# A helical minibinder against a SpoVG family protein

The target, a SpoVG family protein from an unclassified Hydrogenobaculum: MNVYIEKFYSFEVDYRNYRVLGYVDVKLENAVRLKYIKVLQNKLDNSVFLQMPTCKDSKKPFFELLDQNITEYIKQNVLKMLSENL

The starting binder, 84 residues long: QEEEEEEEEEEEEREEIESILTLFKFAANDLINGSNKSKKEKKYLLKKLEKRFLKQFGKHFSKKNKKYVKRQFKKIIEKVLENQ

In silico complex, binder last:
């Protein structure tokens, strides 16, 4: 599957157990645009994970990435972008 | 040809502004959700967040669009505080 990182909005927000590192927009197979994927860091172990946009009332995501290879590709590219902009 | 380039640039800026406003809503809620701070302290933190957002993402916006974005940030701050 072709995954393209269209834009990464680097912006840190600290809260209790997590730190927001920013938000990323991706395009899949040049056909589907997924916007506002939140990039989070667990403060305890520094691991990075993605959170899809959630419904305000239910707290459930509007969509999910079922293929972990896509998730890992996005994470690795975002981490690379962050390390280059230190 | 110049007018077409300017219209495309303005439209791209509007799309960027929509994204920035959406991200500001997310960041504002993340910043104060679960906080024990007073409404006054939360307002102070949200105003600081607004300044950070404009500095990080809004330096290149036109004078007109900066004014619009600041007005929208203020409305978002009011809504976020009202829901507390």
């Amino acid at each position: 599957m072709n995954v393209y990182i269209e834009k990464f909005y680097s912006f840190e927000v600290d809260y209790r157990n997590y730190r927001v590192l920013g938000y990323v927009d991706v395009k899949l197979e040049n056909a589907v645009r997924l916007k506002y994927i939140k990039v989070l860091q667990n403060k305890l172990d520094n691991s990075v994970f993605l959170q899809m946009p959630t419904c305000k009332d239910s707290k459930k995501p509007f969509f999910e990435l079922l293929d972990q290879n896509i998730t890992e590709y996005i994470k690795q590219n975002v981490l690379k972008m962050l390390s280059e902009n230190l | 040809q110049e007018e077409e380039e300017e219209e495309e640039e303005e439209e791209e800026e509007r799309e960027e502004i929509e994204s920035i406003l959406t991200l500001f809503k997310f960041a504002a809620n993340d910043l104060i959700n679960g906080s024990n701070k007073s409404k006054k302290e939360k307002k102070y933190l949200l105003k600081k967040l607004e300044k950070r957002f404009l500095k990080q993402f809004g330096k290149h916006f036109s004078k007109k669009n900066k004014k619009y974005v600041k007005r929208q940030f203020k409305k978002i701050i009011e809504k976020v505080l009202e829901n507390q």

The site combines target strands and loops rich in aromatic side chains. Binder helix 1 lies across target Tyr9, Tyr23 and Tyr36, while helix 2 gathers around target Phe11. All structures and binding effects here are model predictions, so experiments might show something different.

## Helix 1 and target Tyr36

The first mutant changes binder threonine 22 to alanine. Think of this as a large predicted downgrade to binding. Thr22 rests against target Tyr36, which the shorter alanine hardly reaches. The binder shifts, gaining contacts with target Tyr15 and Tyr23 while its Gln56 and Phe57 come off target Phe11. This small contact apparently helps seat both helices.

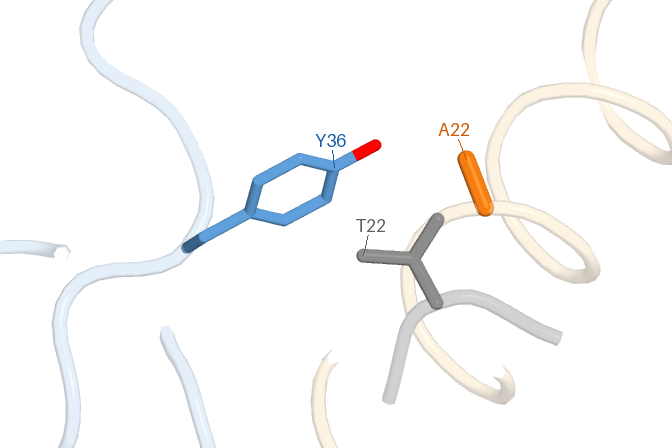
Threonine 22 to alanine beside target Tyr36, with the old side chain gray, the new one orange and target residues blue. Dashes in these pictures mark polar contacts in a single prediction; the text counts only contacts that most of the models share.

Next come binder glutamate 16 to lysine, leucine 23 to phenylalanine and phenylalanine 53 to tyrosine. The predicted binding outlook is strongly negative. No reliable pose emerges, so there are no new contacts to read. Leu23 sits among target Tyr9, Tyr23 and Tyr36, where a rigid ring might not fit, but any of the edits could be responsible.

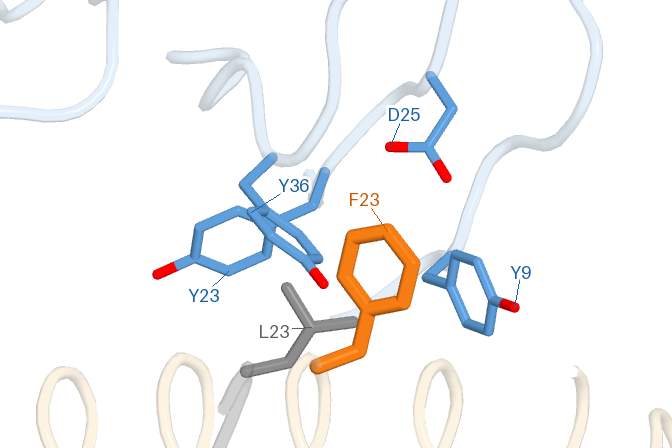
Leucine 23 to phenylalanine, with target Tyr9, Tyr23, Asp25 and Tyr36.

Another mutant combines binder serine 19 to glutamate, threonine 22 to leucine and phenylalanine 53 to methionine. For binding, the combination is predicted to be very detrimental. Leu22 and Met53 keep their partners, target Tyr36 and Phe11, but Glu19 loses serine's hydrogen bond to target Tyr36. Binder Ile20, Arg52 and Gln56 also lose packing, which suggests a generally looser fit.

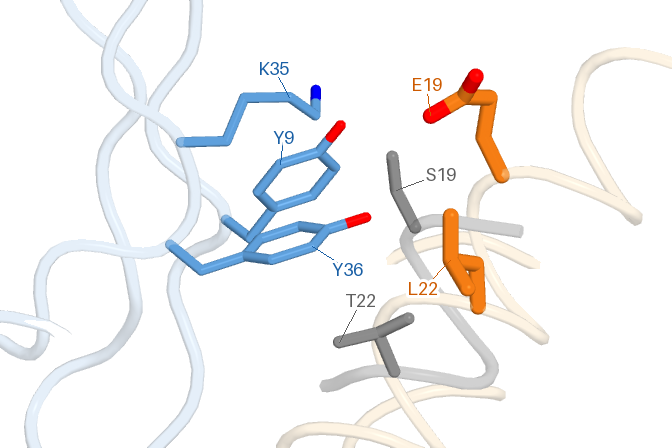
Serine 19 to glutamate and threonine 22 to leucine, with target Tyr9, Lys35 and Tyr36.

## Both helices around target Phe11

Now take binder glutamine 56 to tyrosine, in helix 2. Expect a large downgrade to binding. Glutamine hydrogen-bonds to the backbone of target Ser10 and lies against target Phe11, whereas tyrosine makes no lasting contact. A flexible polar side chain seems able to reach this backbone in a way that the stiff ring cannot.

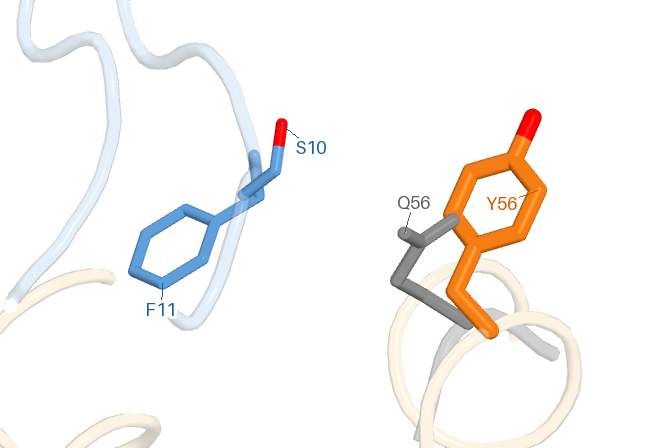
Glutamine 56 to tyrosine, with target Ser10 and Phe11.

For binder glutamate 16 to aspartate, phenylalanine 26 to leucine and phenylalanine 57 to tyrosine together, the modelled binding outlook is negative. Asp16 gains a salt bridge to target Lys7, and Leu26 still meets target Tyr23 and Tyr36. Tyr57 keeps its packing on target Tyr9 and Phe11 and adds a hydrogen bond to the Ser10 backbone. These contacts do not explain the decline.

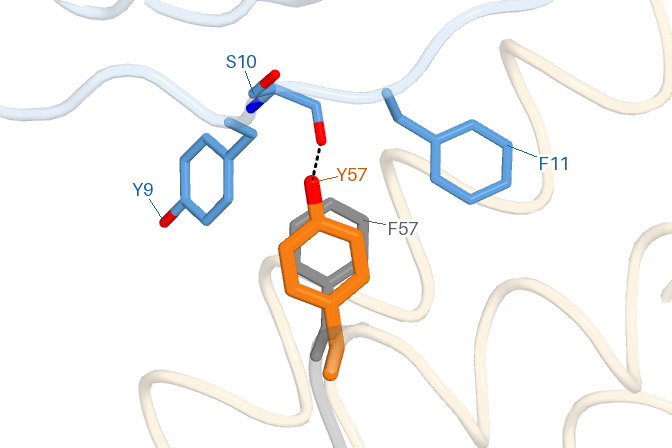
Phenylalanine 57 to tyrosine, with target Tyr9, Ser10 and Phe11.

The next mutant carries binder phenylalanine 26 to leucine, alanine 27 to glutamate and asparagine 33 to aspartate. For binding, this set is predicted to be beneficial. Ala27 scarcely reaches the target, but glutamate hydrogen-bonds to target Tyr15 and Tyr23 and forms a salt bridge with Lys38. In the binder's loop, Asp33 pairs with target Lys59, where asparagine had no stable partner. Leu26 keeps target Tyr36 but lets go of Tyr23.

Carboxylates suit a patch of lysines and tyrosine hydroxyls, which plausibly explains the gain, although no edit is isolated. All three are carried forward as the running best.

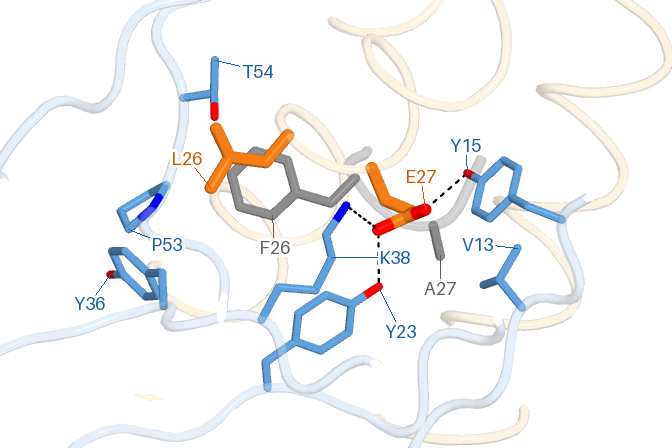
Alanine 27 to glutamate and phenylalanine 26 to leucine, with target residues including Tyr15, Tyr23, Tyr36 and Lys38.

On that background come binder leucine 23 to methionine, arginine 52 to tryptophan and phenylalanine 53 to methionine. Think of them as a computed downgrade to binding. Both methionines retain their predecessors' partners. Trp52 still lies on target Phe11 but loses arginine's hydrogen bond to the Glu12 backbone. Binder Ile20, Asn29 and Gln56 lose packing too, so the cost may be spread out.

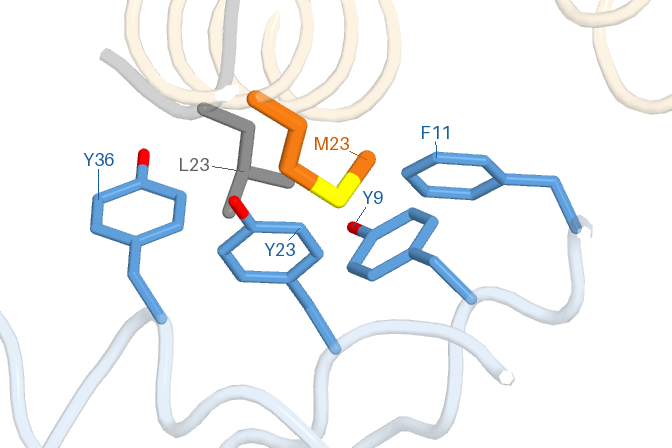
Leucine 23 to methionine, with target Tyr9, Phe11, Tyr23 and Tyr36.

With binder glutamine 56 to leucine alone, the predicted binding outlook is negative. Leucine keeps contact with target Phe11, but its side chain cannot hydrogen-bond to the Ser10 backbone, and binder Leu49 and Arg52 slip off Phe11. As tyrosine also suggests, hydrophobic bulk is a poor substitute for that bond.

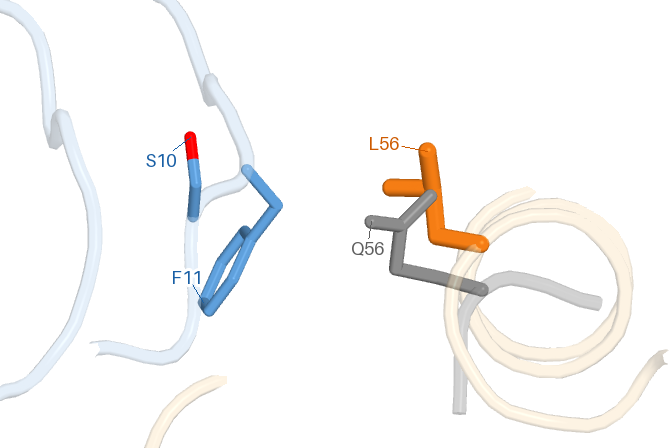
Glutamine 56 to leucine, with target Ser10 and Phe11.

Next door is binder phenylalanine 57 to leucine. For binding, this edit is expected to be very detrimental. The ring touches target Tyr9, Ser10 and Phe11, while leucine holds none of them. Binder Leu49 and Arg52 again leave Phe11, and a new salt bridge from binder Glu16 to target Lys7 fails to compensate. The ring's reach and flat face probably anchor helix 2.

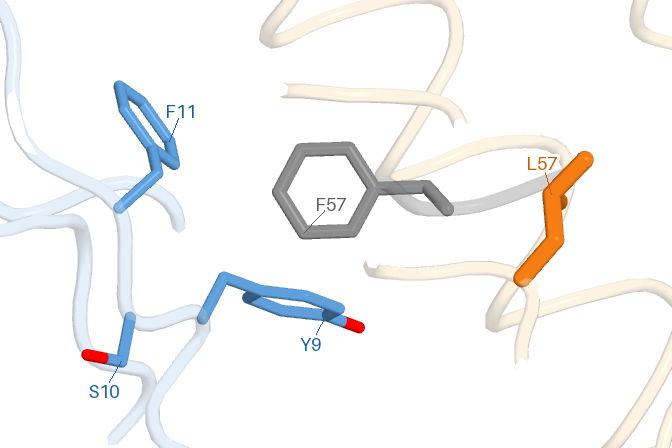
Phenylalanine 57 to leucine, with target Tyr9, Ser10 and Phe11.

Now combine binder leucine 23 to isoleucine, arginine 52 to isoleucine and glutamine 56 to arginine. Think of this as a predicted upgrade to binding. Ile23 keeps target Tyr9, Tyr23 and Tyr36 and adds Phe11, while binder Leu26 regains target Tyr23. Arg56 preserves the hydrogen bond to the target Ser10 backbone and packs against that residue. Ile52 only grazes the target, giving up the bond to the Glu12 backbone.

A snugger fit among the aromatic rings may outweigh that loss, though the credit cannot be divided. This mutant becomes the running best.

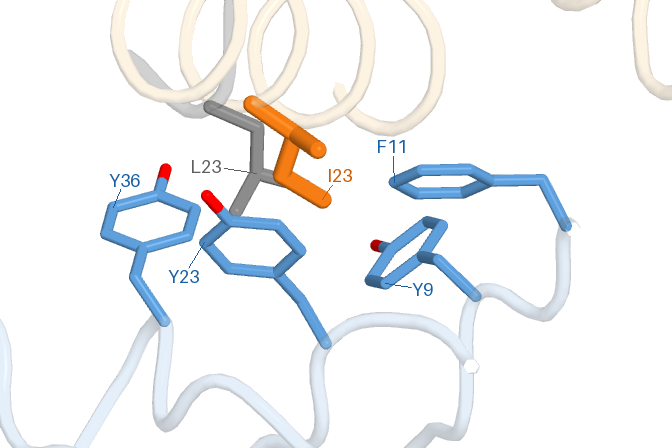
Leucine 23 to isoleucine, with target Tyr9, Phe11, Tyr23 and Tyr36.

For binder leucine 31 to methionine, leucine 49 to proline and arginine 56 to lysine, the computed binding outlook is negative. Met31 trades target Tyr15 for Val13. Lys56 still hydrogen-bonds to the target Ser10 backbone but no longer packs there. Leu49 has little contact to lose, but proline lacks a backbone NH and may disturb helix 2.

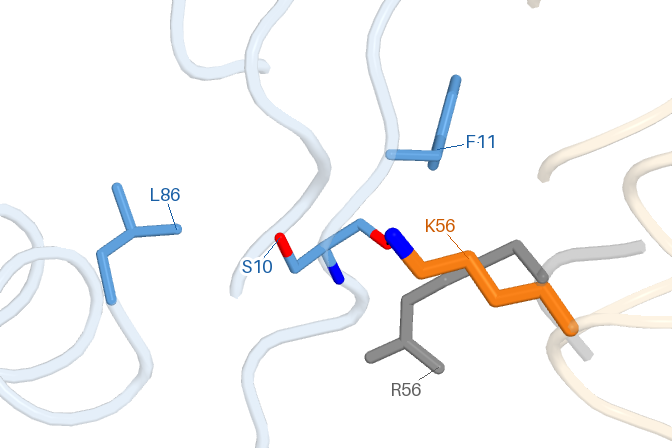
Arginine 56 to lysine, with target Ser10, Phe11 and Leu86.

## Around target Tyr15 and Ser10

The next edits are binder isoleucine 20 to leucine, glutamate 27 to glutamine and arginine 56 to tyrosine. For binding, they are predicted to be very detrimental. The complex has no dependable pose. Glutamine removes the charge that pairs with target Lys38, and tyrosine at binder position 56 has already fared badly alone. Reshaping the contact with target Tyr9 at position 20 could also contribute.

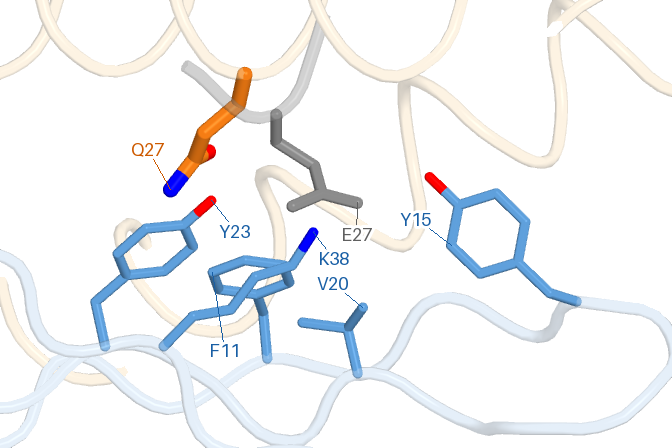
Glutamate 27 to glutamine, overlaid on the earlier pose, with target Phe11, Tyr15, Val20, Tyr23 and Lys38.

Consider binder isoleucine 20 to glutamine, glutamate 27 to glutamine and leucine 31 to lysine. Expect a large downgrade to binding. Again the placement is too uncertain to read. Polar side chains replace the hydrophobic ones against target Tyr9 and Tyr15, and the charge facing Lys38 disappears. Both mutants with Gln27 lose their pose, which implicates the charge of Glu27 without proving its role.

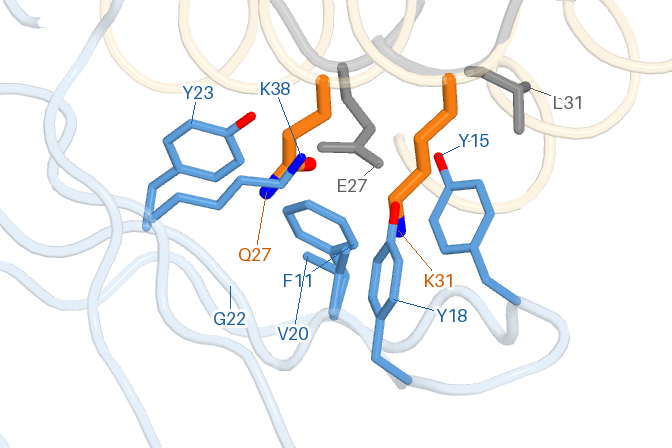
Glutamate 27 to glutamine and leucine 31 to lysine, overlaid on the earlier pose, with target residues including Tyr15, Tyr23 and Lys38.

With binder leucine 31 to isoleucine, arginine 56 to serine and phenylalanine 57 to tyrosine, the predicted binding outlook is negative. Ile31 stays on target Tyr15, but Ser56 loses the bond to the target Ser10 backbone, presumably because it is too short. Tyr57 hydrogen-bonds to the backbone of target Tyr9 and Ser10 while leaving Phe11. The new bonds seem not to repay these losses.

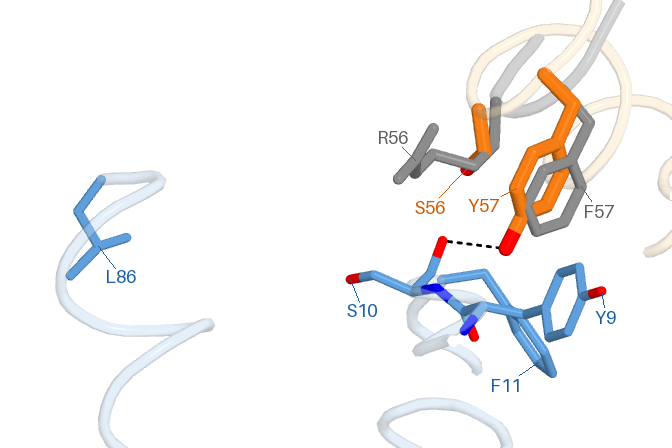
Phenylalanine 57 to tyrosine and arginine 56 to serine, with target Tyr9, Ser10, Phe11 and Leu86.

Binder leucine 31 to methionine now appears alone. For binding, it is predicted to be beneficial. Methionine lies against target Tyr15 just as leucine does, and binder Arg56 gains packing on target Phe11. The flexible side chain may let the binder settle more closely, though the contacts change little. This edit joins the running best, and suggests that the earlier Met31 mutant suffers from binder Pro49, Lys56 or both.

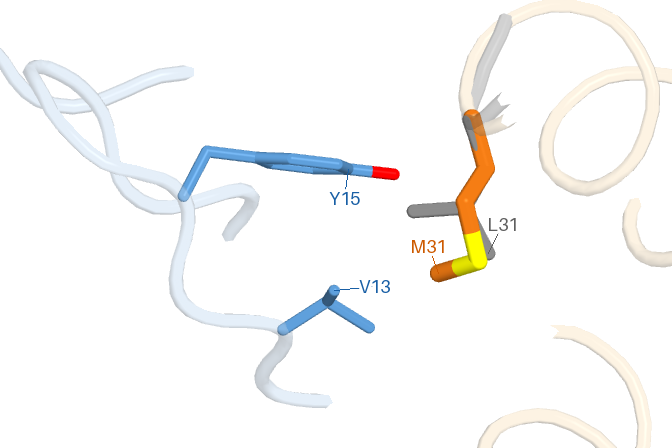
Leucine 31 to methionine, with target Val13 and Tyr15.

## The target's lysines and neighbouring rings

Next are binder aspartate 30 to isoleucine, phenylalanine 53 to methionine and phenylalanine 57 to lysine. Think of these as a large modelled downgrade to binding. Ile30 cannot keep the salt bridge to target Lys38, and neither Met53 nor Lys57 holds the target where the rings met Phe11. The binder moves, its Asp33 switching from target Lys59 to Lys56. Removing charge pairing and aromatic packing together probably unseats it.

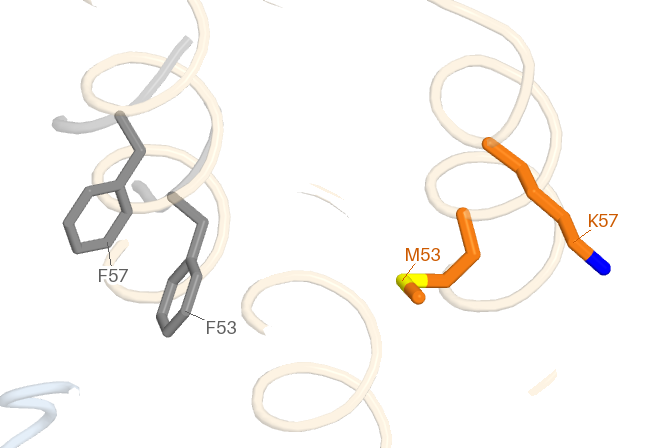
Phenylalanine 57 to lysine and phenylalanine 53 to methionine, with the old binder overlaid on the new pose and no target residue close enough to draw.

For binder glutamate 16 to histidine, isoleucine 20 to valine and asparagine 83 to serine, the predicted binding outlook is roughly neutral. His16 packs against target Tyr9, which glutamate only brushes, and Val20 retains that same partner. In helix 3, Ser83 gains a hydrogen bond to target Lys56. These peripheral additions may be too exposed to matter, and the running best stands.

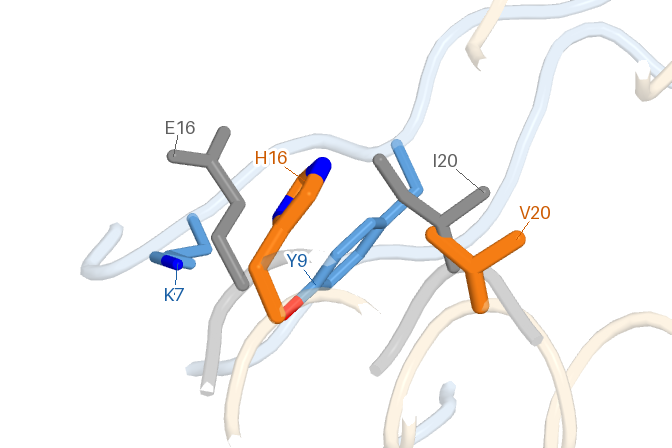
Glutamate 16 to histidine and isoleucine 20 to valine, with target Lys7 and Tyr9.

Another mutant joins binder glutamate 16 to histidine and asparagine 83 to serine with lysine 25 to tyrosine. For binding, the set is predicted to be about neutral. His16 meets target Tyr9 and hydrogen-bonds to Lys7, while binder Ser83 and Asn29 bond to target Lys56. Neither side chain at position 25 engages the target. Competition from water may limit what the extra bonds are worth, and these edits are not kept.

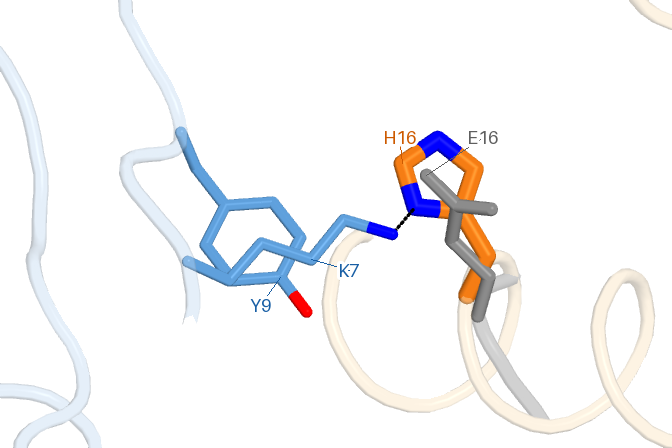
Glutamate 16 to histidine, with target Lys7 and Tyr9.

## The whole interface

The best design overall is the mutant that adds Met31 alone. It also carries binder Ile23, Leu26, Glu27, Asp33, Ile52 and Arg56, and is predicted to bind far better than the start, with a confidently modelled interface.

Its sequence: QEEEEEEEEEEEEREEIESILTIFKLEANDMIDGSNKSKKEKKYLLKKLEKIFLKRFGKHFSKKNKKYVKRQFKKIIEKVLENQ

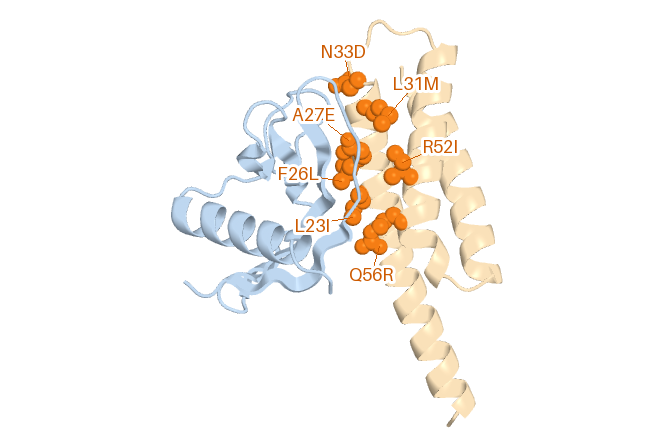
The final complex, with the target pale blue, the binder pale orange and side chains that differ from the start as orange spheres.

The predictions favor a compact, largely hydrophobic face on helix 1. Binder Ile23 sits among target Tyr9, Phe11, Tyr23 and Tyr36, flanked by Ile20, Thr22 and Leu26, while binder Met31 covers target Tyr15. Beside this face they favor acids, with binder Glu27 and Asp30 pairing with target Lys38, and binder Asp33 with target Lys59. Glu27 also reaches the hydroxyls of target Tyr15 and Tyr23.

On helix 2, they favor phenylalanines at binder positions 53 and 57 against target Phe11, with the evidence clearest at 57. Position 56 appears to need a long hydrogen-bond donor, here arginine, that reaches the target Ser10 backbone and packs alongside it.

The clearest edits to avoid are alanine at binder position 22, tyrosine or leucine at 56, and leucine at 57. Removing the charge at 27 or 30 and putting proline in helix 2 also look risky, though they appear only alongside other edits. Extra polar contacts at the rim bring no clear predicted gain.